# A helical minibinder against a bacterial NifU-domain protein

The starting design is a 68-residue minibinder with three helices. It lays the first two against a largely helical surface of its target, a bacterial NIF system FeS cluster assembly NifU C-terminal domain-containing protein.

Target sequence: MYTIEDQIKDTIEKIRPFIQRDGGDVTFDSFENGIVYINMLGACEGCSMLNDTLEAGVGILLKEEVPGVIDVRLASEKNNPPLDDFRLEK

Starting design: PSERMVRLLRRIVRVARRLERKDPRYSFFGGEFIGALFAAQRAGVSSEEELRRILEELLEEMERALAQ

Backbone model:
Amino acid sequence: MYTIEDQIKDTIEKIRPFIQRDGGDVTFDSFENGIVYINMLGACEGCSMLNDTLEAGVGILLKEEVPGVIDVRLASEKNNPPLDDFRLEK
Amino acid sequence: PSERMVRLLRRIVRVARRLERKDPRYSFFGGEFIGALFAAQRAGVSSEEELRRILEELLEEMERALAQ
Repeated sequence: MYTIEDQIKDTIEKIRPFIQRDGGDVTFDSFENGIVYINMLGACEGCSMLNDTLEAGVGILLKEEVPGVIDVRLASEKNNPPLDDFRLEK
Repeated sequence: PSERMVRLLRRIVRVARRLERKDPRYSFFGGEFIGALFAAQRAGVSSEEELRRILEELLEEMERALAQ
């Protein structure tokens, strides 16, 4: 049976060559509660604007390619959630 | 990222998917914008304005290819 997780993994495999061209990589970590967790290798430490935009771009691509994906986050965020929720404003 | 950047990324993805359906030789053209984002990081791009300009050029190329 071809699952949502299989579709996610297939899409990530298609992305990898475009990142590997420049010495980086992206890998699947897990899929939990509609959220895809990925690992991004070779990203610039301290380049927060670019890292945020890259994460958002992968997220938009996955959400459009795979119905059922709600969001995409870095695997490091599973153990260290974003701190912007201290406002709890939306 | 800004709302303007998010809208640009969404448009790029949608145009890429249309191009992919029109011409089988573009089997996963959506990856090109991901590659462009990563390459900008390697090139030292540090402003959203410059990054947006790069992505707008990619979008224009894709739209031109779609019109063929």

All structures and all shifts in binding here are computed, and none is confirmed by measurement.

The binder's first helix runs along target T53, I60, L61 and E64. Its second stretches from target F18 and R21, past I19 and L54, to C44 and L50, while its third reaches target L50 and T53. Each candidate is made from the best design so far and compared with it.

## The outskirts and the first two helices

Does E to A at position 3 impair binding? No, predicted binding is left about intact, and the starting design stays. Neither side chain keeps a steady hold on the target from this spot in the first helix, which suggests that the charge matters little. Binder L9 gains contact with target A56, to no evident benefit.

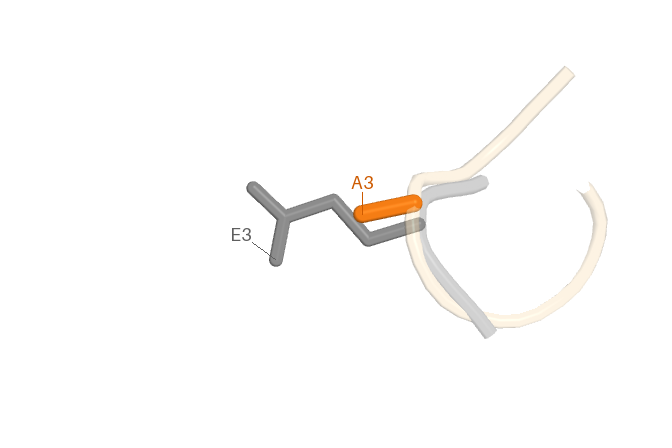
E to A at position 3, with the old side chain gray and the new one orange; target residues, blue in close-ups, are too distant to appear. These views use one predicted model apiece and draw its polar contacts as dashes; a bond that most other predictions lack is treated as absent in the text.

Can Y to L at position 26 out-bind the starting design? Yes, by a large predicted margin, and it becomes the best design so far. Neither residue at this loop position steadily touches the target. Elsewhere, binder E20 gains a salt bridge to target K14 and binder L9 meets target A56, while binder F28 leaves target T11 and I15. Leucine may let the loop settle differently, but direct contacts do not explain the gain.

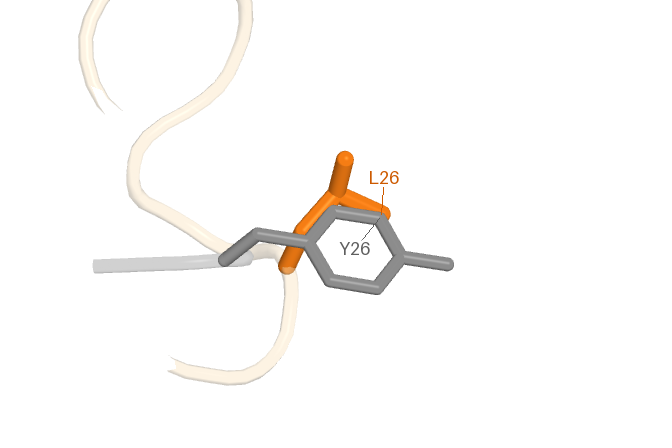
Y to L at position 26, with no target residue near enough to draw.

Where does a candidate with F to I at position 28 and F to W at position 38 stand? Behind the best design so far in predicted binding. In the loop, isoleucine keeps target F18 but loses K14. On the second helix, tryptophan keeps the contacts with target I19, D22, G24 and G42 and adds L41, A43 and L54. The larger ring may crowd this site, or the loop may miss its aromatic side chain; the two effects cannot be separated.

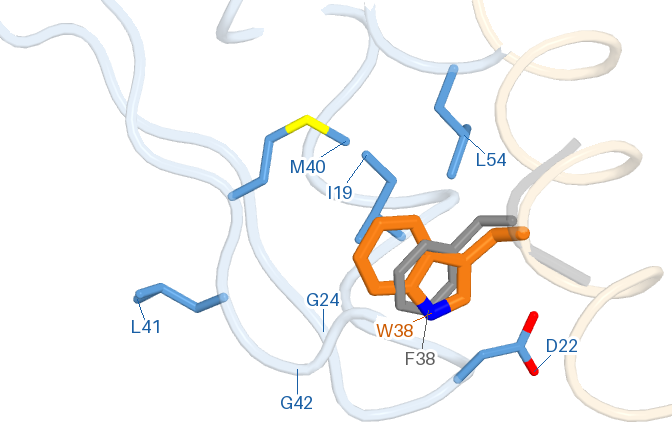
F to W at position 38, among target I19, D22, G24, M40, L41, G42 and L54.

Does E to V at position 32 impair binding? Yes, predicted binding is severely impaired. From the second helix, glutamate rests against target F18 and forms a salt bridge with target R21. Valine keeps only the F18 contact, and binder F28 also loses target K14. The missing charge pair is a likely cost, perhaps compounded by valine's branching next to the backbone, which suits helices poorly.

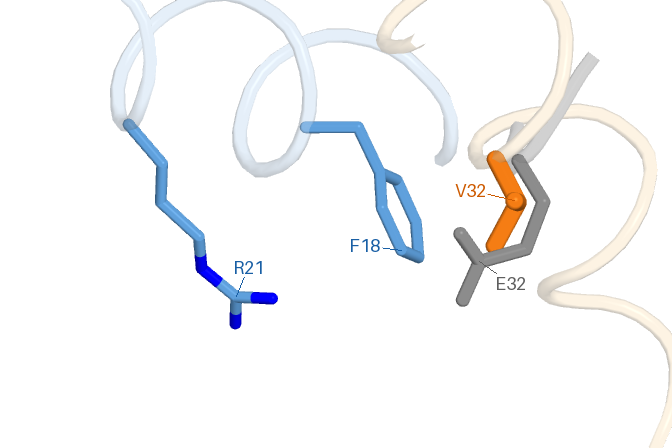
E to V at position 32, beside target F18 and R21.

Can V to L at position 13 with I to F at position 34 out-bind the best design so far? No, it is predicted to fall short. On the first helix, L13 trades target E64 for G57. On the second, F34 adds target L61 to its contacts with I15, I19, G57 and V58. Binder E20 loses its salt bridge to target K14. Both larger residues meet the same target helix, so crowding is plausible, though neither is tested alone.

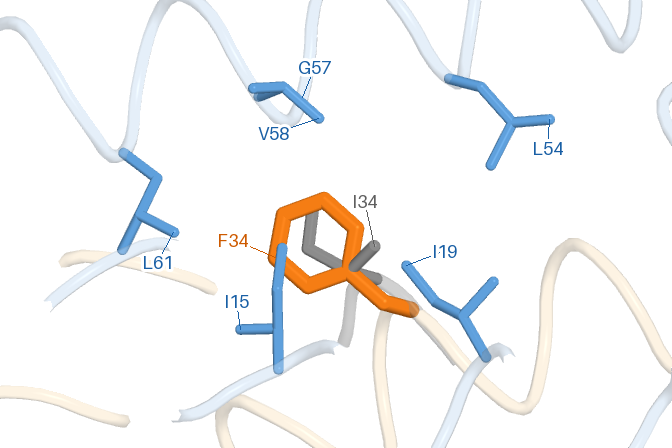
I to F at position 34, facing target I15, I19, L54, G57, V58 and L61.

## Around target L50 and F18

Where does L to P at position 37 with L to F at position 51 stand? Far behind, by prediction. Position 37, in the second helix, keeps target L54 but loses T53; position 51, in the third, keeps target T53 but loses L50. Proline cannot donate a backbone hydrogen bond and may distort the second helix, consistent with contacts lost by binder I34 and Q41. The phenylalanine could also contribute.

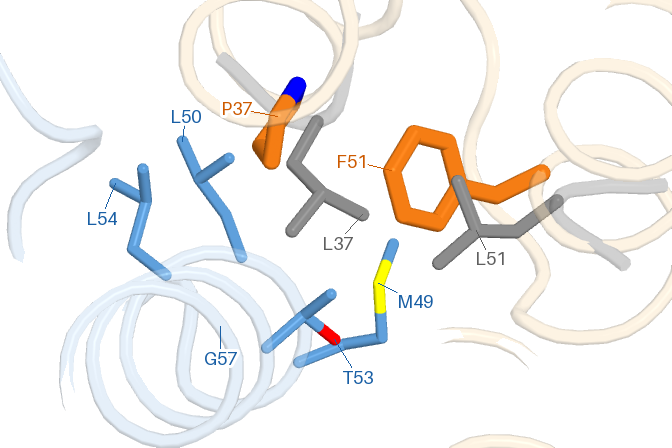
L to P at position 37 and L to F at position 51, with target M49, L50, T53, L54 and G57.

Does F to K at position 28 with V to M at position 45 impair binding? No, modelled binding stays about the same, and neither loop change is kept. Lysine loses target K14 and only grazes F18. Methionine settles against target L50, which valine merely brushes, while binder L51 loses target L50 and T53. Gains and losses may cancel, or these contacts may count for little.

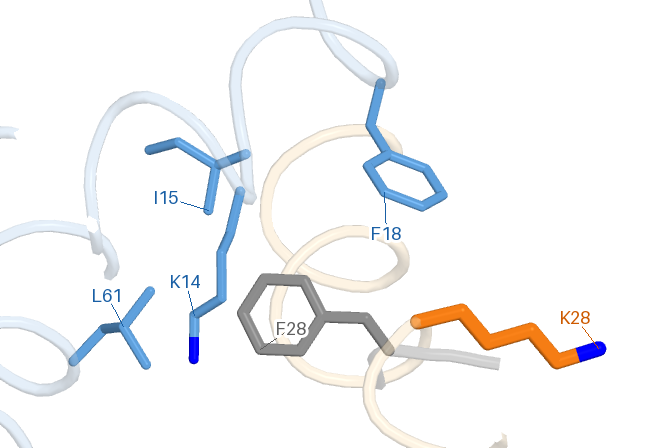
F to K at position 28, near target K14, I15, F18 and L61.

Can V to L at position 13 with E to I at position 32 beat the best design so far? No, its predicted binding falls far short. L13 loses target I60, and I32 keeps target F18 without the salt bridge to R21. Binder R17 loses its hydrogen bond to the backbone of target E64, and binder E20 its pairing with target K14. The result echoes valine at position 32, although leucine at 13 may share the blame.

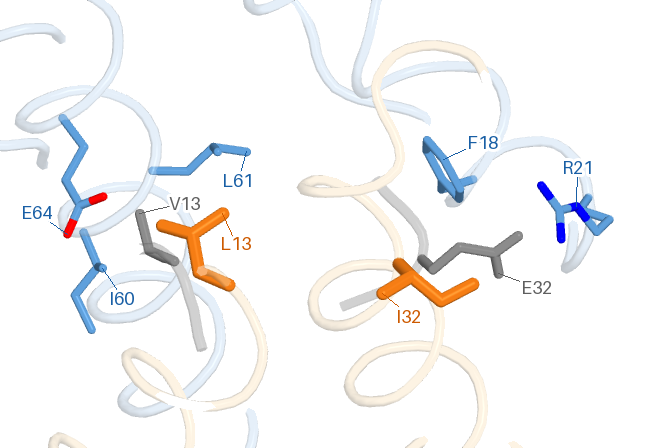
V to L at position 13 and E to I at position 32, with target F18, R21, I60, L61 and E64.

Where does L to M at position 51 leave the binder? About level in predicted binding, so leucine stays. Methionine holds target L50 but lets go of T53, and binder Q41 loses its hydrogen bond to the backbone of target C44. This third-helix position seems to tolerate a more flexible hydrophobic side chain of similar size.

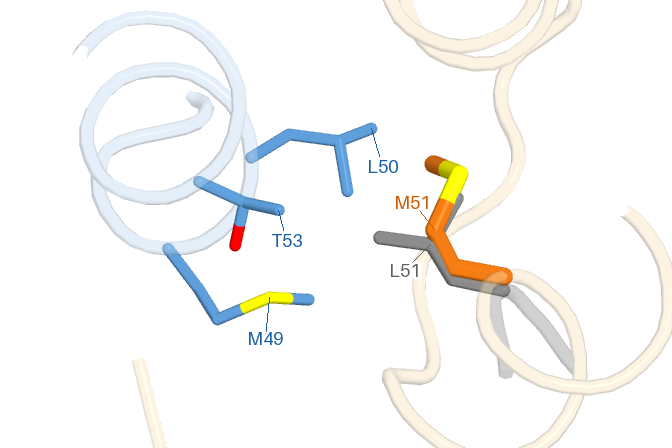
L to M at position 51, beside target M49, L50 and T53.

## The second helix, the N-terminus and a flanking loop

Does G to Y at position 30 with A to I at position 40 impair binding? Yes, the predicted loss is large. Tyrosine lies against target L61 and hydrogen-bonds to E65, while isoleucine, like alanine, only skims target L50. However, binder E32 loses target F18 and binder I34 loses target G57. Added bulk at either position may unseat the second helix, outweighing the new hydrogen bond.

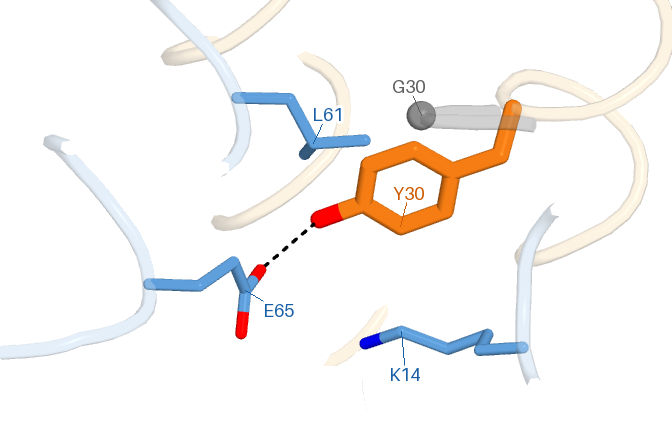
G to Y at position 30, near target K14, L61 and E65.

Can E to R at position 32 out-bind the best design so far? No, it falls short in the prediction. Arginine still lies against target F18, but puts a positive charge where glutamate pairs with target R21. The setback is smaller than with valine, possibly because a long side chain without branching near the backbone sits more easily in a helix.

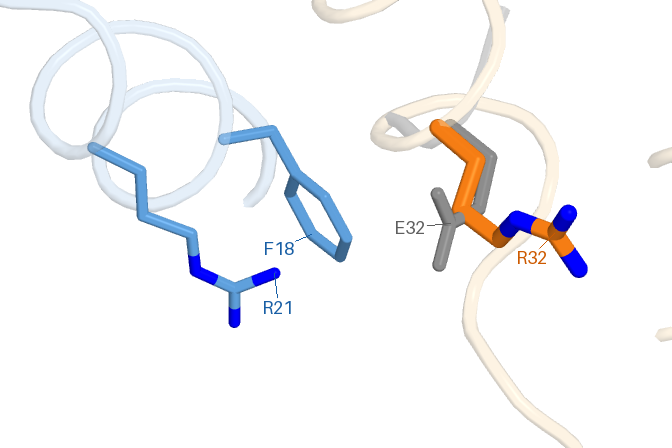
E to R at position 32, beside target F18 and R21.

How does P to Y at position 1 with L to M at position 51 compare? It lies far behind in computed binding. At the N-terminus, tyrosine keeps target A56 but loses D52, and M51 has no lasting target contact. The whole binder shifts, parting binder M5 from target T53 and breaking the salt bridge from binder R17 to target E65. Since the methionine alone ties, the likely cause is the tyrosine or the combination.

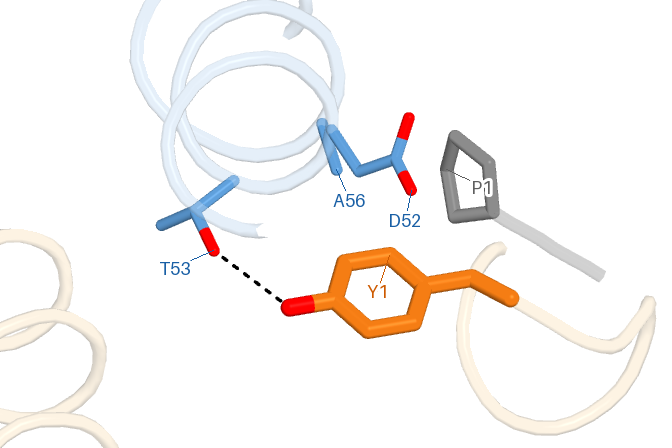
P to Y at position 1, with target D52, T53 and A56.

Does P to H at position 1 with R to Y at position 17 impair binding? Yes, weaker binding is predicted. Histidine gives up target A56 and gains hydrogen bonds to T53. On the first helix, tyrosine still touches target E64, but lacks arginine's hydrogen bond to that backbone and its salt bridge to target E65. Those losses may outweigh the new bonds, though either change could be responsible.

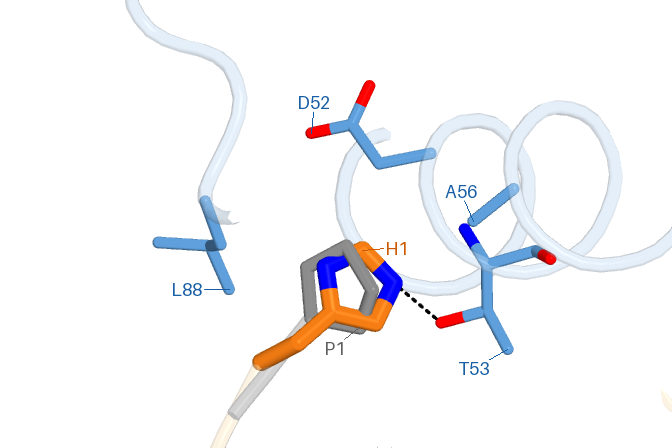
P to H at position 1, with target D52, T53, A56 and L88.

Can V to P at position 45 out-bind the best design so far? No, it is expected to bind less well. Both residues only brush target L50 from the loop after the second helix. Binder Q41 loses its hydrogen bond to target C44, and binder E20 its salt bridge to target K14, so proline's rigid backbone may act indirectly.

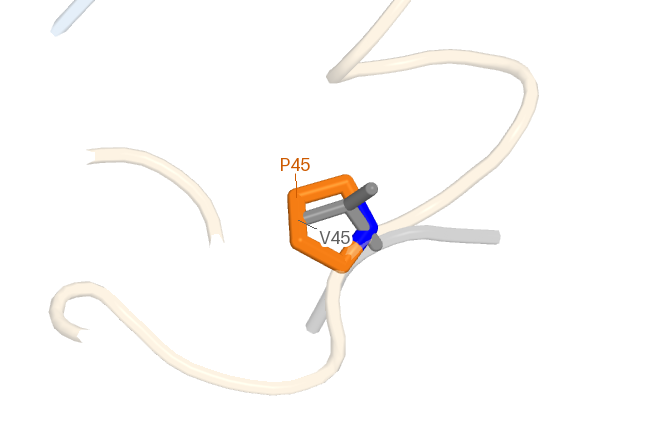
V to P at position 45, with no target residue close enough to show.

Where does E to Q at position 32 stand? Behind in predicted binding. Glutamine has nearly the shape of glutamate and keeps target F18, but forms no salt bridge with target R21; the pairing of binder E20 with target K14 also goes. With size so closely matched, this is the clearest sign that the negative charge itself matters.

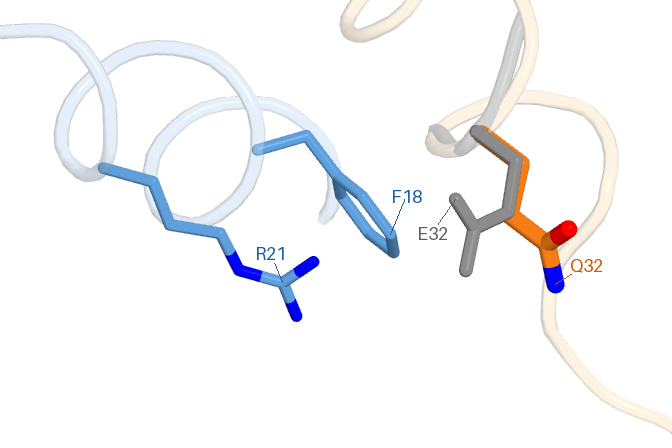
E to Q at position 32, beside target F18 and R21.

## Along the target from L50 to E65

Does E to A at position 3 with V to A at position 13 impair binding? No, it improves predicted binding, and both changes join L26 in the best design so far. Position 3 still has no steady target contact, while A13 keeps valine's contacts with target I60, L61 and E64. Binder I34 gains target L61, although binder R17 loses its salt bridge to target E65 and binder Q41 its hydrogen bond to target C44.

The change at position 3 ties when made alone in the starting design, so position 13 is the likelier source of the gain. Small, helix-favoring alanine may let the helices fit more snugly, which agrees with the losses in both candidates carrying leucine there.

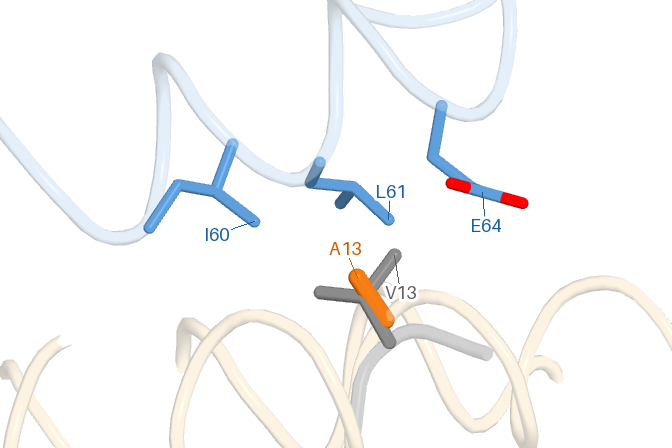
V to A at position 13, facing target I60, L61 and E64.

Can L to H at position 37 out-bind this new best design? No, it is predicted to fall far short. Histidine keeps target L54, adds T53 and hydrogen-bonds to the backbone of L50, yet binder A13 loses target I60 and L61. A polar ring probably sits poorly among the target's leucines and may disturb the fit farther along the interface.

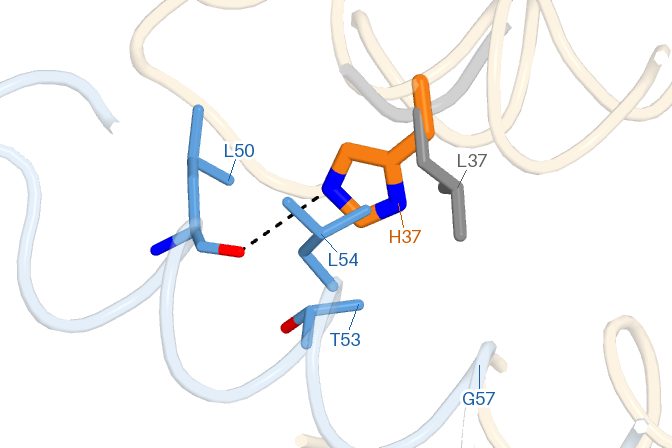
L to H at position 37, among target L50, T53, L54 and G57.

Where does E to V at position 20 stand? Behind the best design so far in modelled binding. This first-helix glutamate forms a salt bridge with target K14 while lying near the like charge of target E65. Valine engages neither. The attraction may be worth more than relief from the repulsion, and valine may also suit the helix less well.

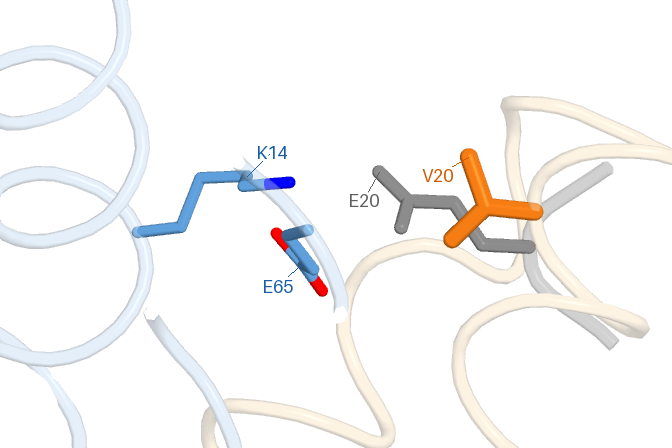
E to V at position 20, with target K14 and E65.

## The whole interface

The best design overall carries E to A at position 3, V to A at position 13 and Y to L at position 26. It is predicted to bind far better than the start, and its interface is modelled with confidence.

Final design: PSARMVRLLRRIARVARRLERKDPRLSFFGGEFIGALFAAQRAGVSSEEELRRILEELLEEMERALAQ

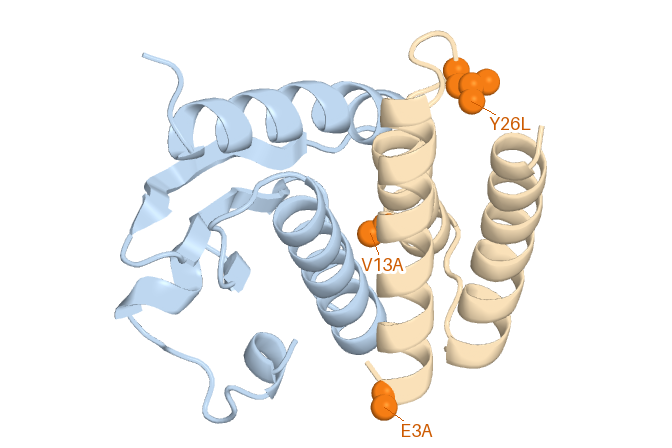
The final complex, with the target pale blue, the binder pale orange and the side chains that differ from the start as orange spheres.

What does this target want from a binder? The predictions favor a hydrophobic center, with binder I34 against target I15, I19, V58 and L61, binder L37 against target L54, and binder F38 beside target I19, G24 and G42. At the edge they favor glutamates, at position 32 for target R21 and at position 20 for target K14. Alanine appears to suit position 13, and leucine is strongly preferred to tyrosine at position 26 despite making no steady target contact. Position 3 accepts glutamate or alanine, and position 51 leucine or methionine.

The predictions disfavor removing either paired glutamate, placing histidine at position 37 or placing proline at 45. On the weaker evidence of combined changes, they also disfavor proline at 37, replacing P1 or R17, and adding bulk at 13, 30, 34, 38 or 40. Several candidates gain local contacts and still fall behind, so a new contact needs weighing against the fit of the whole interface.